# Point mutations in a minibinder against a ricin B lectin domain

The target was a ricin B lectin domain-containing protein from Blattodea, the order of cockroaches and termites. The sequence used may represent a single domain of that protein. Its binding site consisted mostly of strands and combined aromatic and aliphatic side chains with charged groups.

Target sequence: MAFYIQSVDNGLYLDVRGENEAAGIDVIVYDFHGKKNQQWRYNNGMIFSKLNNLVIDVDSDNRIVMVEPSETSKQKWYFDDDFTIRNEDGLVLDVQKGSKKAGTQVIAFKKHGEPNQKFRIVPINKVK

Starting binder, a helical miniprotein of 73 residues: MLDEKVAPALLRLARGQKLSDKNIEPLWEMYEELGDEARLIELMRMVFTEEELEEKLKEIKRKIKEWKKRRGR

This is the structural model for those sequences.
């Protein structure tokens, strides 16, 4: 079973850009289509893409990127009751402020609690 | 939707985070009020392996029981 991650702010979905399977590819928000690059799985604190089993990580520019799992503090995430998704370094997923555009980059940022840092978890319907 | 309230509770449980009463209430609703253990288990497969399901379901049942006692039910 997998799930979608939907931005509260703009209704768009966490998405691995271009269905690209390579390590280092950035994570964006995009219009819903339901393909594997919008499907996520959670295991051992890490958020795996169903596309390629890479995990959500943070690069040196604070962009959210897909990387091989290594259980670092940047790859381990908490789901807090205020709808933020926070890694072990204390940074949260953040849709770059002010954008409603599909393709907008997701970053790791210090928590401020505005809607661009809040996400809904949407379980995938089992009927296929 | 009840599934969308249960899913974050299961993610928090899987991460070892403390469940608040607002997390436990939808678990109780699905498991006891609706009697839909099968649906709860299906959602649990979102975050738990088949090997983990039995133990985690027992943990959920314990949390529901404790929550009901705090509410005087």

In the starting complex, binder A7 and L11 on helix 1 lay against a nonpolar surface formed by target F3, Y42, F79, I121 and P123. Binder R12, Q17, S20 and N23 made polar contacts with the target segment from F79 to D81, while binder L43 and M46 on helix 3 covered target P123, M1 and F3. All structures and binding outcomes described here were computed, and none was measured. Each variant was made from the best design so far, called the working design, and compared with it.

## K to R at position 22

Binder K22, on helix 2, formed a hydrogen bond to the backbone of target D81. With arginine in its place, predicted binding remained about the same. R22 made no persistent target contact, which suggested that the original bond contributed little. The mutation was not kept.

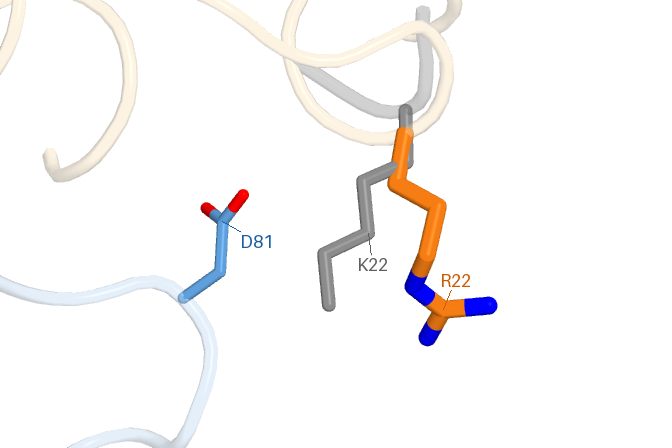
K to R at position 22 beside target D81, with the old side chain in gray, the new one in orange and the target residue in blue. These views use one predicted model apiece and draw its polar contacts as dashes; the discussion ignores those that don't recur across predictions.

## E to Q at position 52

Binder E52 lay on helix 4 and had no stable contact with the target. When the binder took on glutamine here, its engagement was expected to be preserved. Q52 also stayed off the interface, so the lost charge probably mattered little. The working design retained E52.

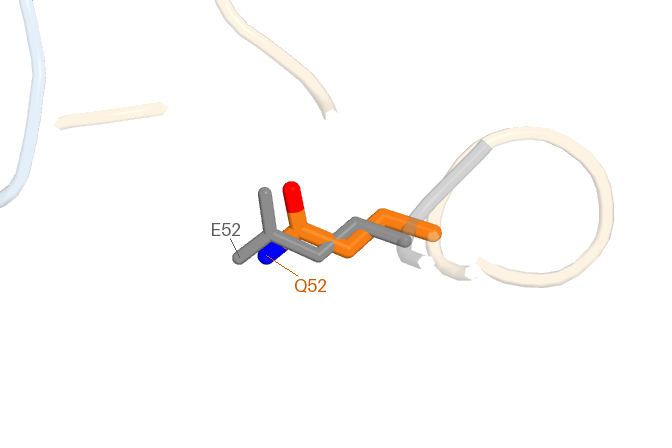
E to Q at position 52, with no target residue near enough to be shown.

## A to V at position 7

Binder A7, on helix 1, rested against target I121 and P123. Per the model, binding moved downward after mutation to valine, and the variant was set aside.

V7 touched only target P123. Binder L11 lost target F3, binder R12 lost its salt bridge to target D81, and binder Q17 lost its hydrogen bond to the target F79 backbone. Binder P8 and M46 gained contacts with target I121 and A2, respectively, while binder R15 came near the like charge of target K76. The larger, branched side chain probably shifted the helix enough to disturb its other interactions.

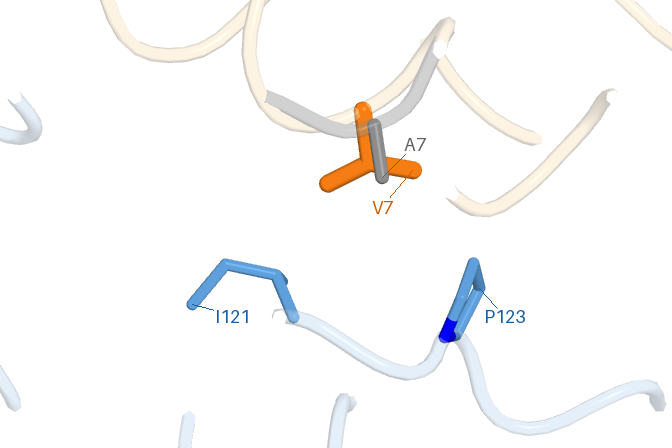
A to V at position 7, with target I121 and P123.

## D to P at position 3

Binder D3, near the start of helix 1, only grazed target P123. The predicted effect of proline here was strongly detrimental, and D3 stayed. The variant could not be placed reliably on the target. So slight an original contact did not explain the loss. Aspartate often stabilizes the beginning of a helix, and proline may have removed that support or altered the local backbone.

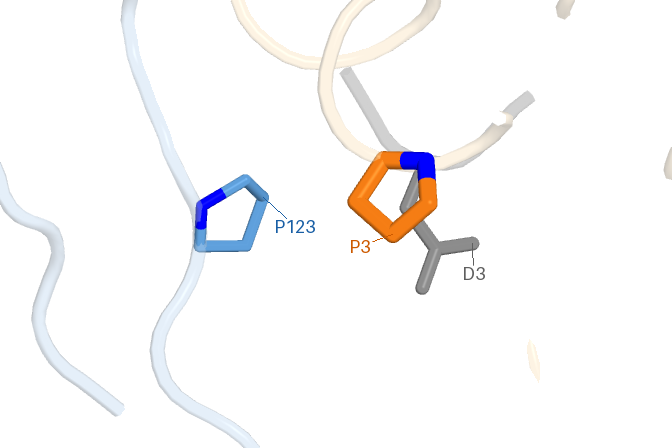
D to P at position 3, overlaid on the earlier design's pose, with target P123.

## E to K at position 4

Binder E4, on helix 1, lightly brushed target I121, V122 and P123. Once lysine was introduced, the binder was predicted to bind far more loosely, and no dependable binding geometry emerged. The light contacts offered little explanation, but the reversed charge may have been repelled by nearby target R120. The mutation was discarded.

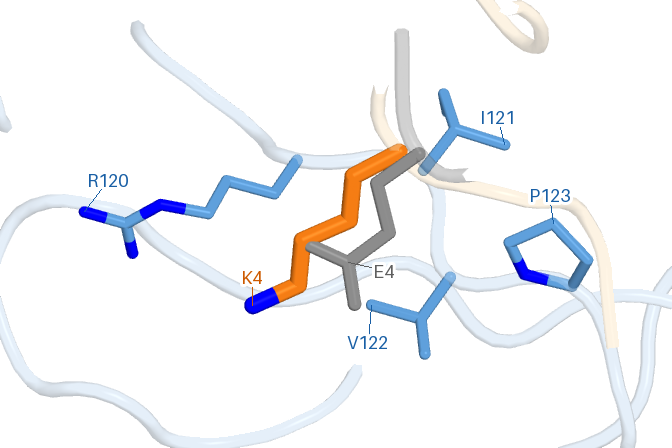
E to K at position 4, overlaid on the earlier design's pose, with target R120, I121, V122 and P123.

## A to R at position 7

Arginine replaced binder A7, whose methyl group sat against target I121 and P123. Of the two designs, the better predicted binder by a wide margin was the working design, which was retained. The variant had no well-defined placement. Together with the valine result, this suggested a tight nonpolar space that could not accommodate a long, charged side chain.

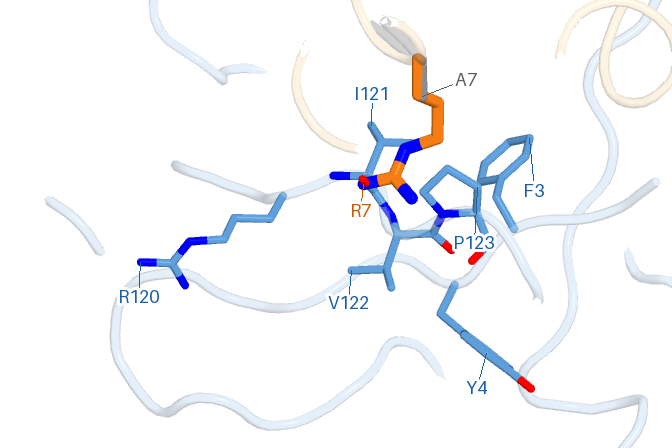
A to R at position 7, overlaid on the earlier design's pose, with target F3, Y4 and R120 through P123.

## Q to M at position 17

Binder Q17, in the loop after helix 1, leaned on target Y78 and formed hydrogen bonds to target D80 and the F79 backbone. For the methionine variant, modelled binding persisted essentially unchanged.

M17 kept the contact with target Y78 but lost the hydrogen bonds, and binder R12 no longer packed against target F79. Nonpolar contact with the tyrosine ring may have offset these losses. Q17 was retained.

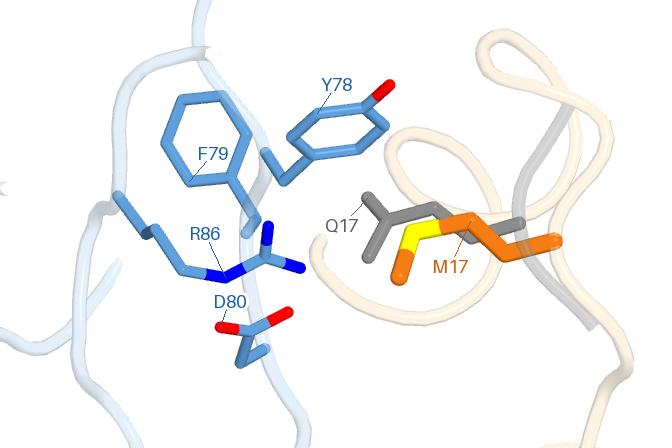
Q to M at position 17, with target Y78, F79, D80 and R86.

## P to H at position 8

Binder P8 sat within helix 1 without any lasting target contact. When the binder took on histidine here, its predicted engagement was greatly enhanced, and the variant became the working design.

H8 formed a hydrogen bond to the backbone of target D80 and lay against target F83, while binder Q17 gained packing against target F79. The imidazole ring probably suited this spot because it could serve a polar partner and an aromatic neighbor at once. Replacing proline also restored a backbone amide hydrogen and may have steadied the helix, although these effects were not separated.

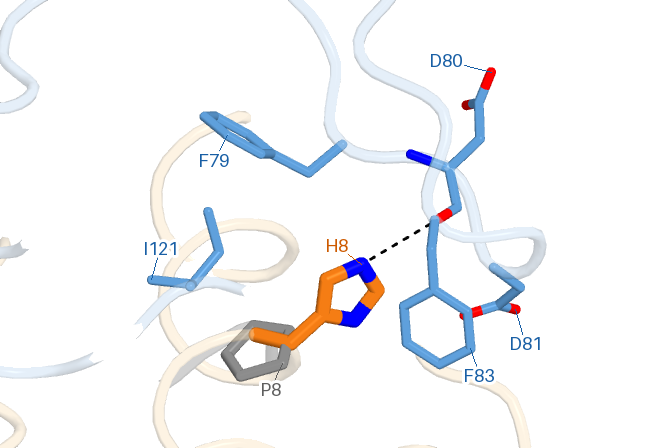
P to H at position 8, with target F79, D80, D81, F83 and I121.

## M to S at position 1

Binder M1, at the amino terminus, made no sustained contact with the target. After mutation to serine, computed binding moved neither up nor down appreciably. S1 was similarly detached, and binder Q17 lost its packing against target F79 at no evident cost. The terminus appeared to contribute little, and the mutation was not carried forward.

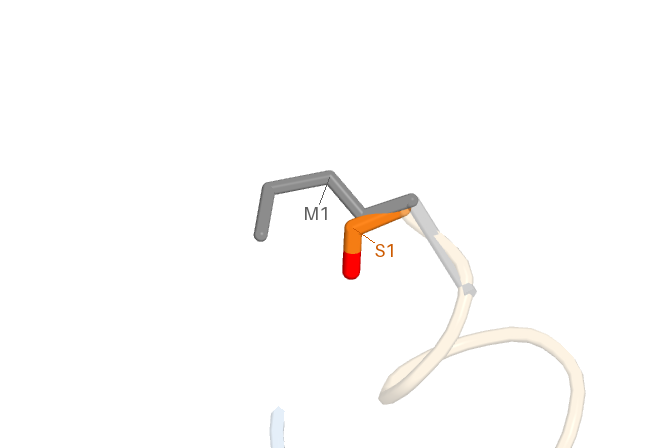
M to S at binder position 1, with no target residue close enough to appear.

## E to K at position 4 in the H8 background

In the working design carrying H8, binder E4 rested against target V122. The predicted effect of lysine was again strongly detrimental, and the complex could not be modelled with confidence. H8 thus did not rescue the charge reversal, consistent with an electrostatic penalty near target R120 in both backgrounds. E4 was kept.

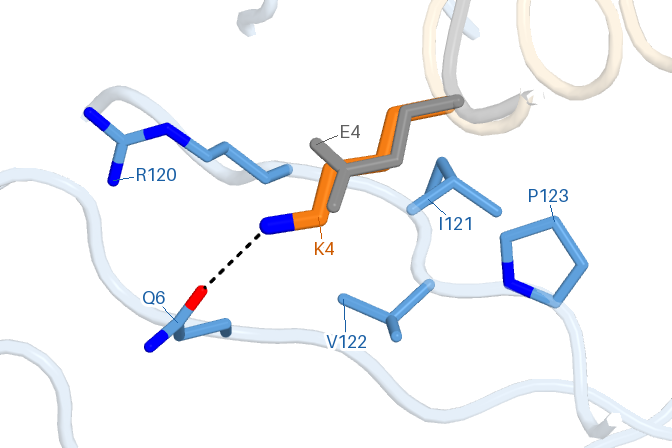
E to K at position 4, with target Q6 and R120 through P123.

## F to H at position 48

Binder F48, in the loop after helix 3, made only glancing contact with target M1. Once histidine was introduced, the binder was expected to bind as before. H48 had no regular target partner, and binder R15 lost a hydrogen bond to target Y42. Neither lost interaction seemed important, and the working design kept F48.

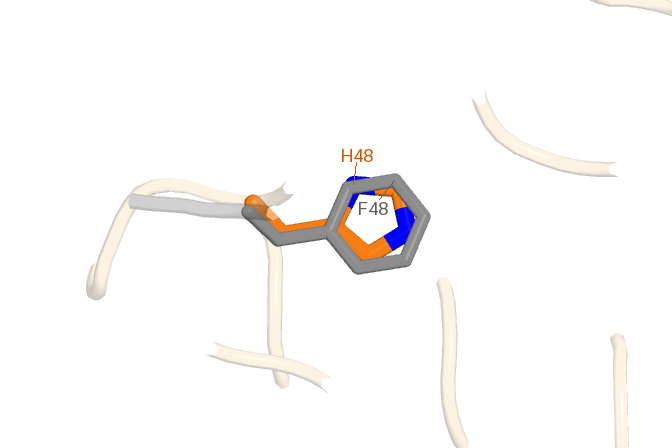
F to H at position 48, with no target residue within drawing distance.

## R to G at position 15

Glycine replaced binder R15, near the end of helix 1. The arginine had packed against target Y42, G45 and Y78, formed hydrogen bonds to both tyrosines and the target W77 backbone, and made a salt bridge with target E88. Of the two designs, the better predicted binder was the variant, which became the working design.

G15 merely skimmed target Y42 and Y78, so the contacts did not explain the gain. The cost of immobilizing and desolvating arginine may have outweighed its interactions, or glycine may have eased the turn out of the helix.

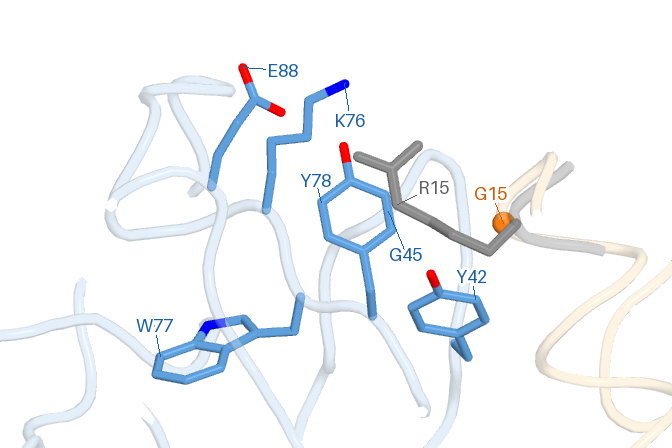
R to G at position 15, with target Y42, G45, K76, W77, Y78 and E88.

## Q to L at position 17

With H8 and G15 in place, binder Q17 still touched target Y78 and formed hydrogen bonds to target D80 and the F79 backbone. For the leucine variant, predicted binding stayed about level. L17 kept only the contact with target Y78. As with methionine, a nonpolar side chain against the ring appeared to be an adequate substitute. Q17 remained in the working design.

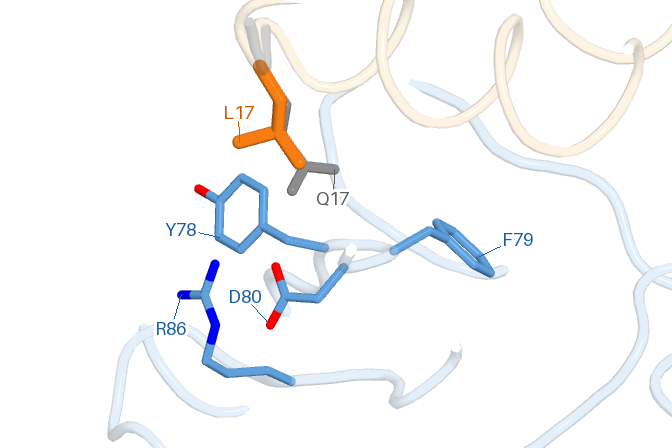
Q to L at position 17, with target Y78, F79, D80 and R86.

## Q to K at position 17

Lysine replaced the same binder glutamine, which contacted target Y78, F79 and D80. With this mutation, engagement was predicted to be impaired, and the variant was dropped.

K17 still lay against target Y78, but it lacked the hydrogen bonds and brought a positive charge close to target R86. Because methionine and leucine had lost the same bonds without penalty, charge repulsion was the likelier cause.

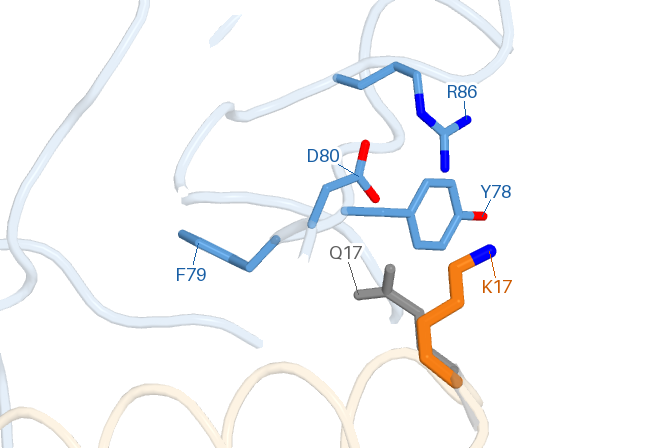
Q to K at position 17, with target Y78, F79, D80 and R86.

## M to S at position 1 in the H8 and G15 background

Binder M1 still had no stable target partner when it was again mutated to serine. Per the model, binding shifted little in either direction. S1 also formed no lasting contact, supporting the view that the terminus was peripheral. The mutation was not adopted.

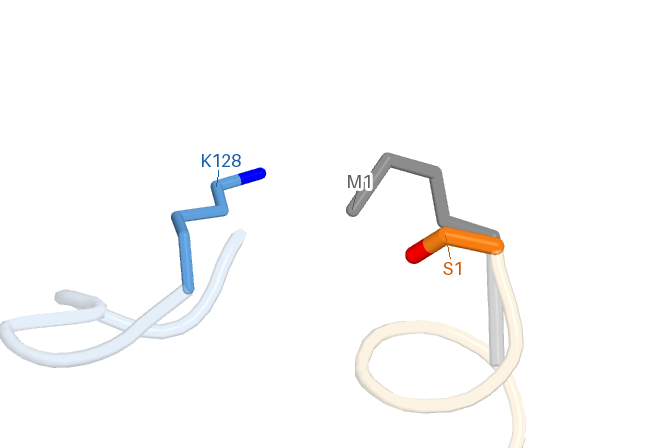
M to S at binder position 1, with target K128.

## E to Q at position 42

Binder E42, on helix 3, lay against target M1 in the working design. The computed effect of glutamine was neutral. Q42 kept the same contact, which suggested that this packing did not require a negative charge. E42 was retained.

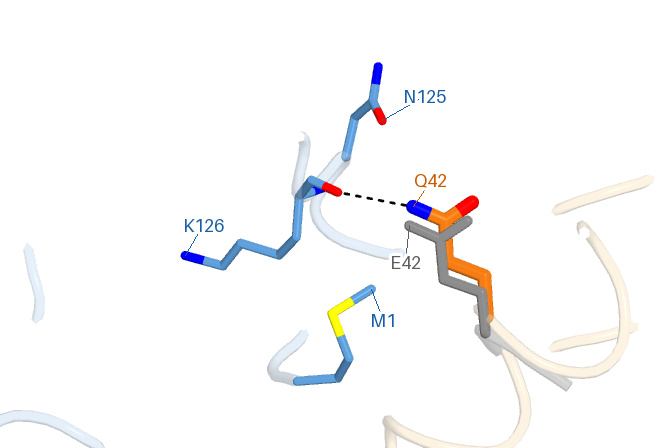
E to Q at position 42, with target M1, N125 and K126.

## The resulting design

The best design carried P to H at position 8 and R to G at position 15. It was predicted to bind far better than the starting design, and its interface was modelled with confidence.

Final binder sequence: MLDEKVAHALLRLAGGQKLSDKNIEPLWEMYEELGDEARLIELMRMVFTEEELEEKLKEIKRKIKEWKKRRGR

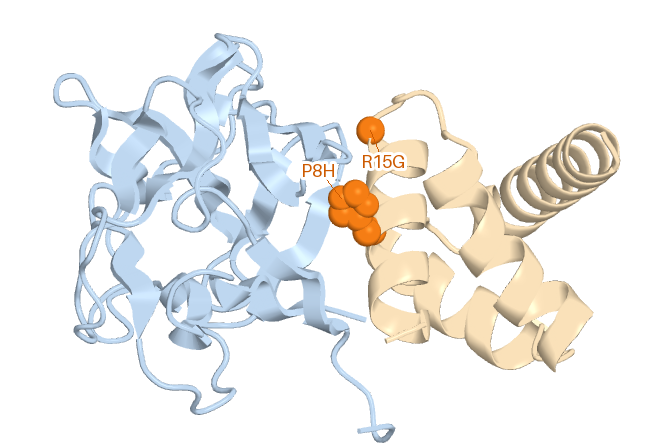
The whole final complex, with the target in pale blue, the binder in pale orange and the side chains that differ from the start as orange spheres.

## What the predictions favored against this target

Helix 1 carried much of the modelled interface. The predictions favored a small side chain at binder position 7, against target P123, and histidine at position 8, reaching target F83 and the D80 backbone. They favored glutamate over lysine at position 4, where the final design formed a salt bridge with target R120, and glycine over arginine at position 15 despite the lost contacts. Position 17 accepted uncharged glutamine, methionine or leucine against target Y78.

Binder L11, A14, L43 and M46 supplied further nonpolar packing, while binder R12, S20 and N23 gathered around target D81. These positions were never mutated, so their importance was inferred from the structure alone. The mutations tried at binder positions 1, 22, 42, 48 and 52 made little predicted difference.

The predictions disfavored added bulk at binder position 7, proline at position 3, and positive charge at positions 4 and 17, near target R120 and R86, respectively.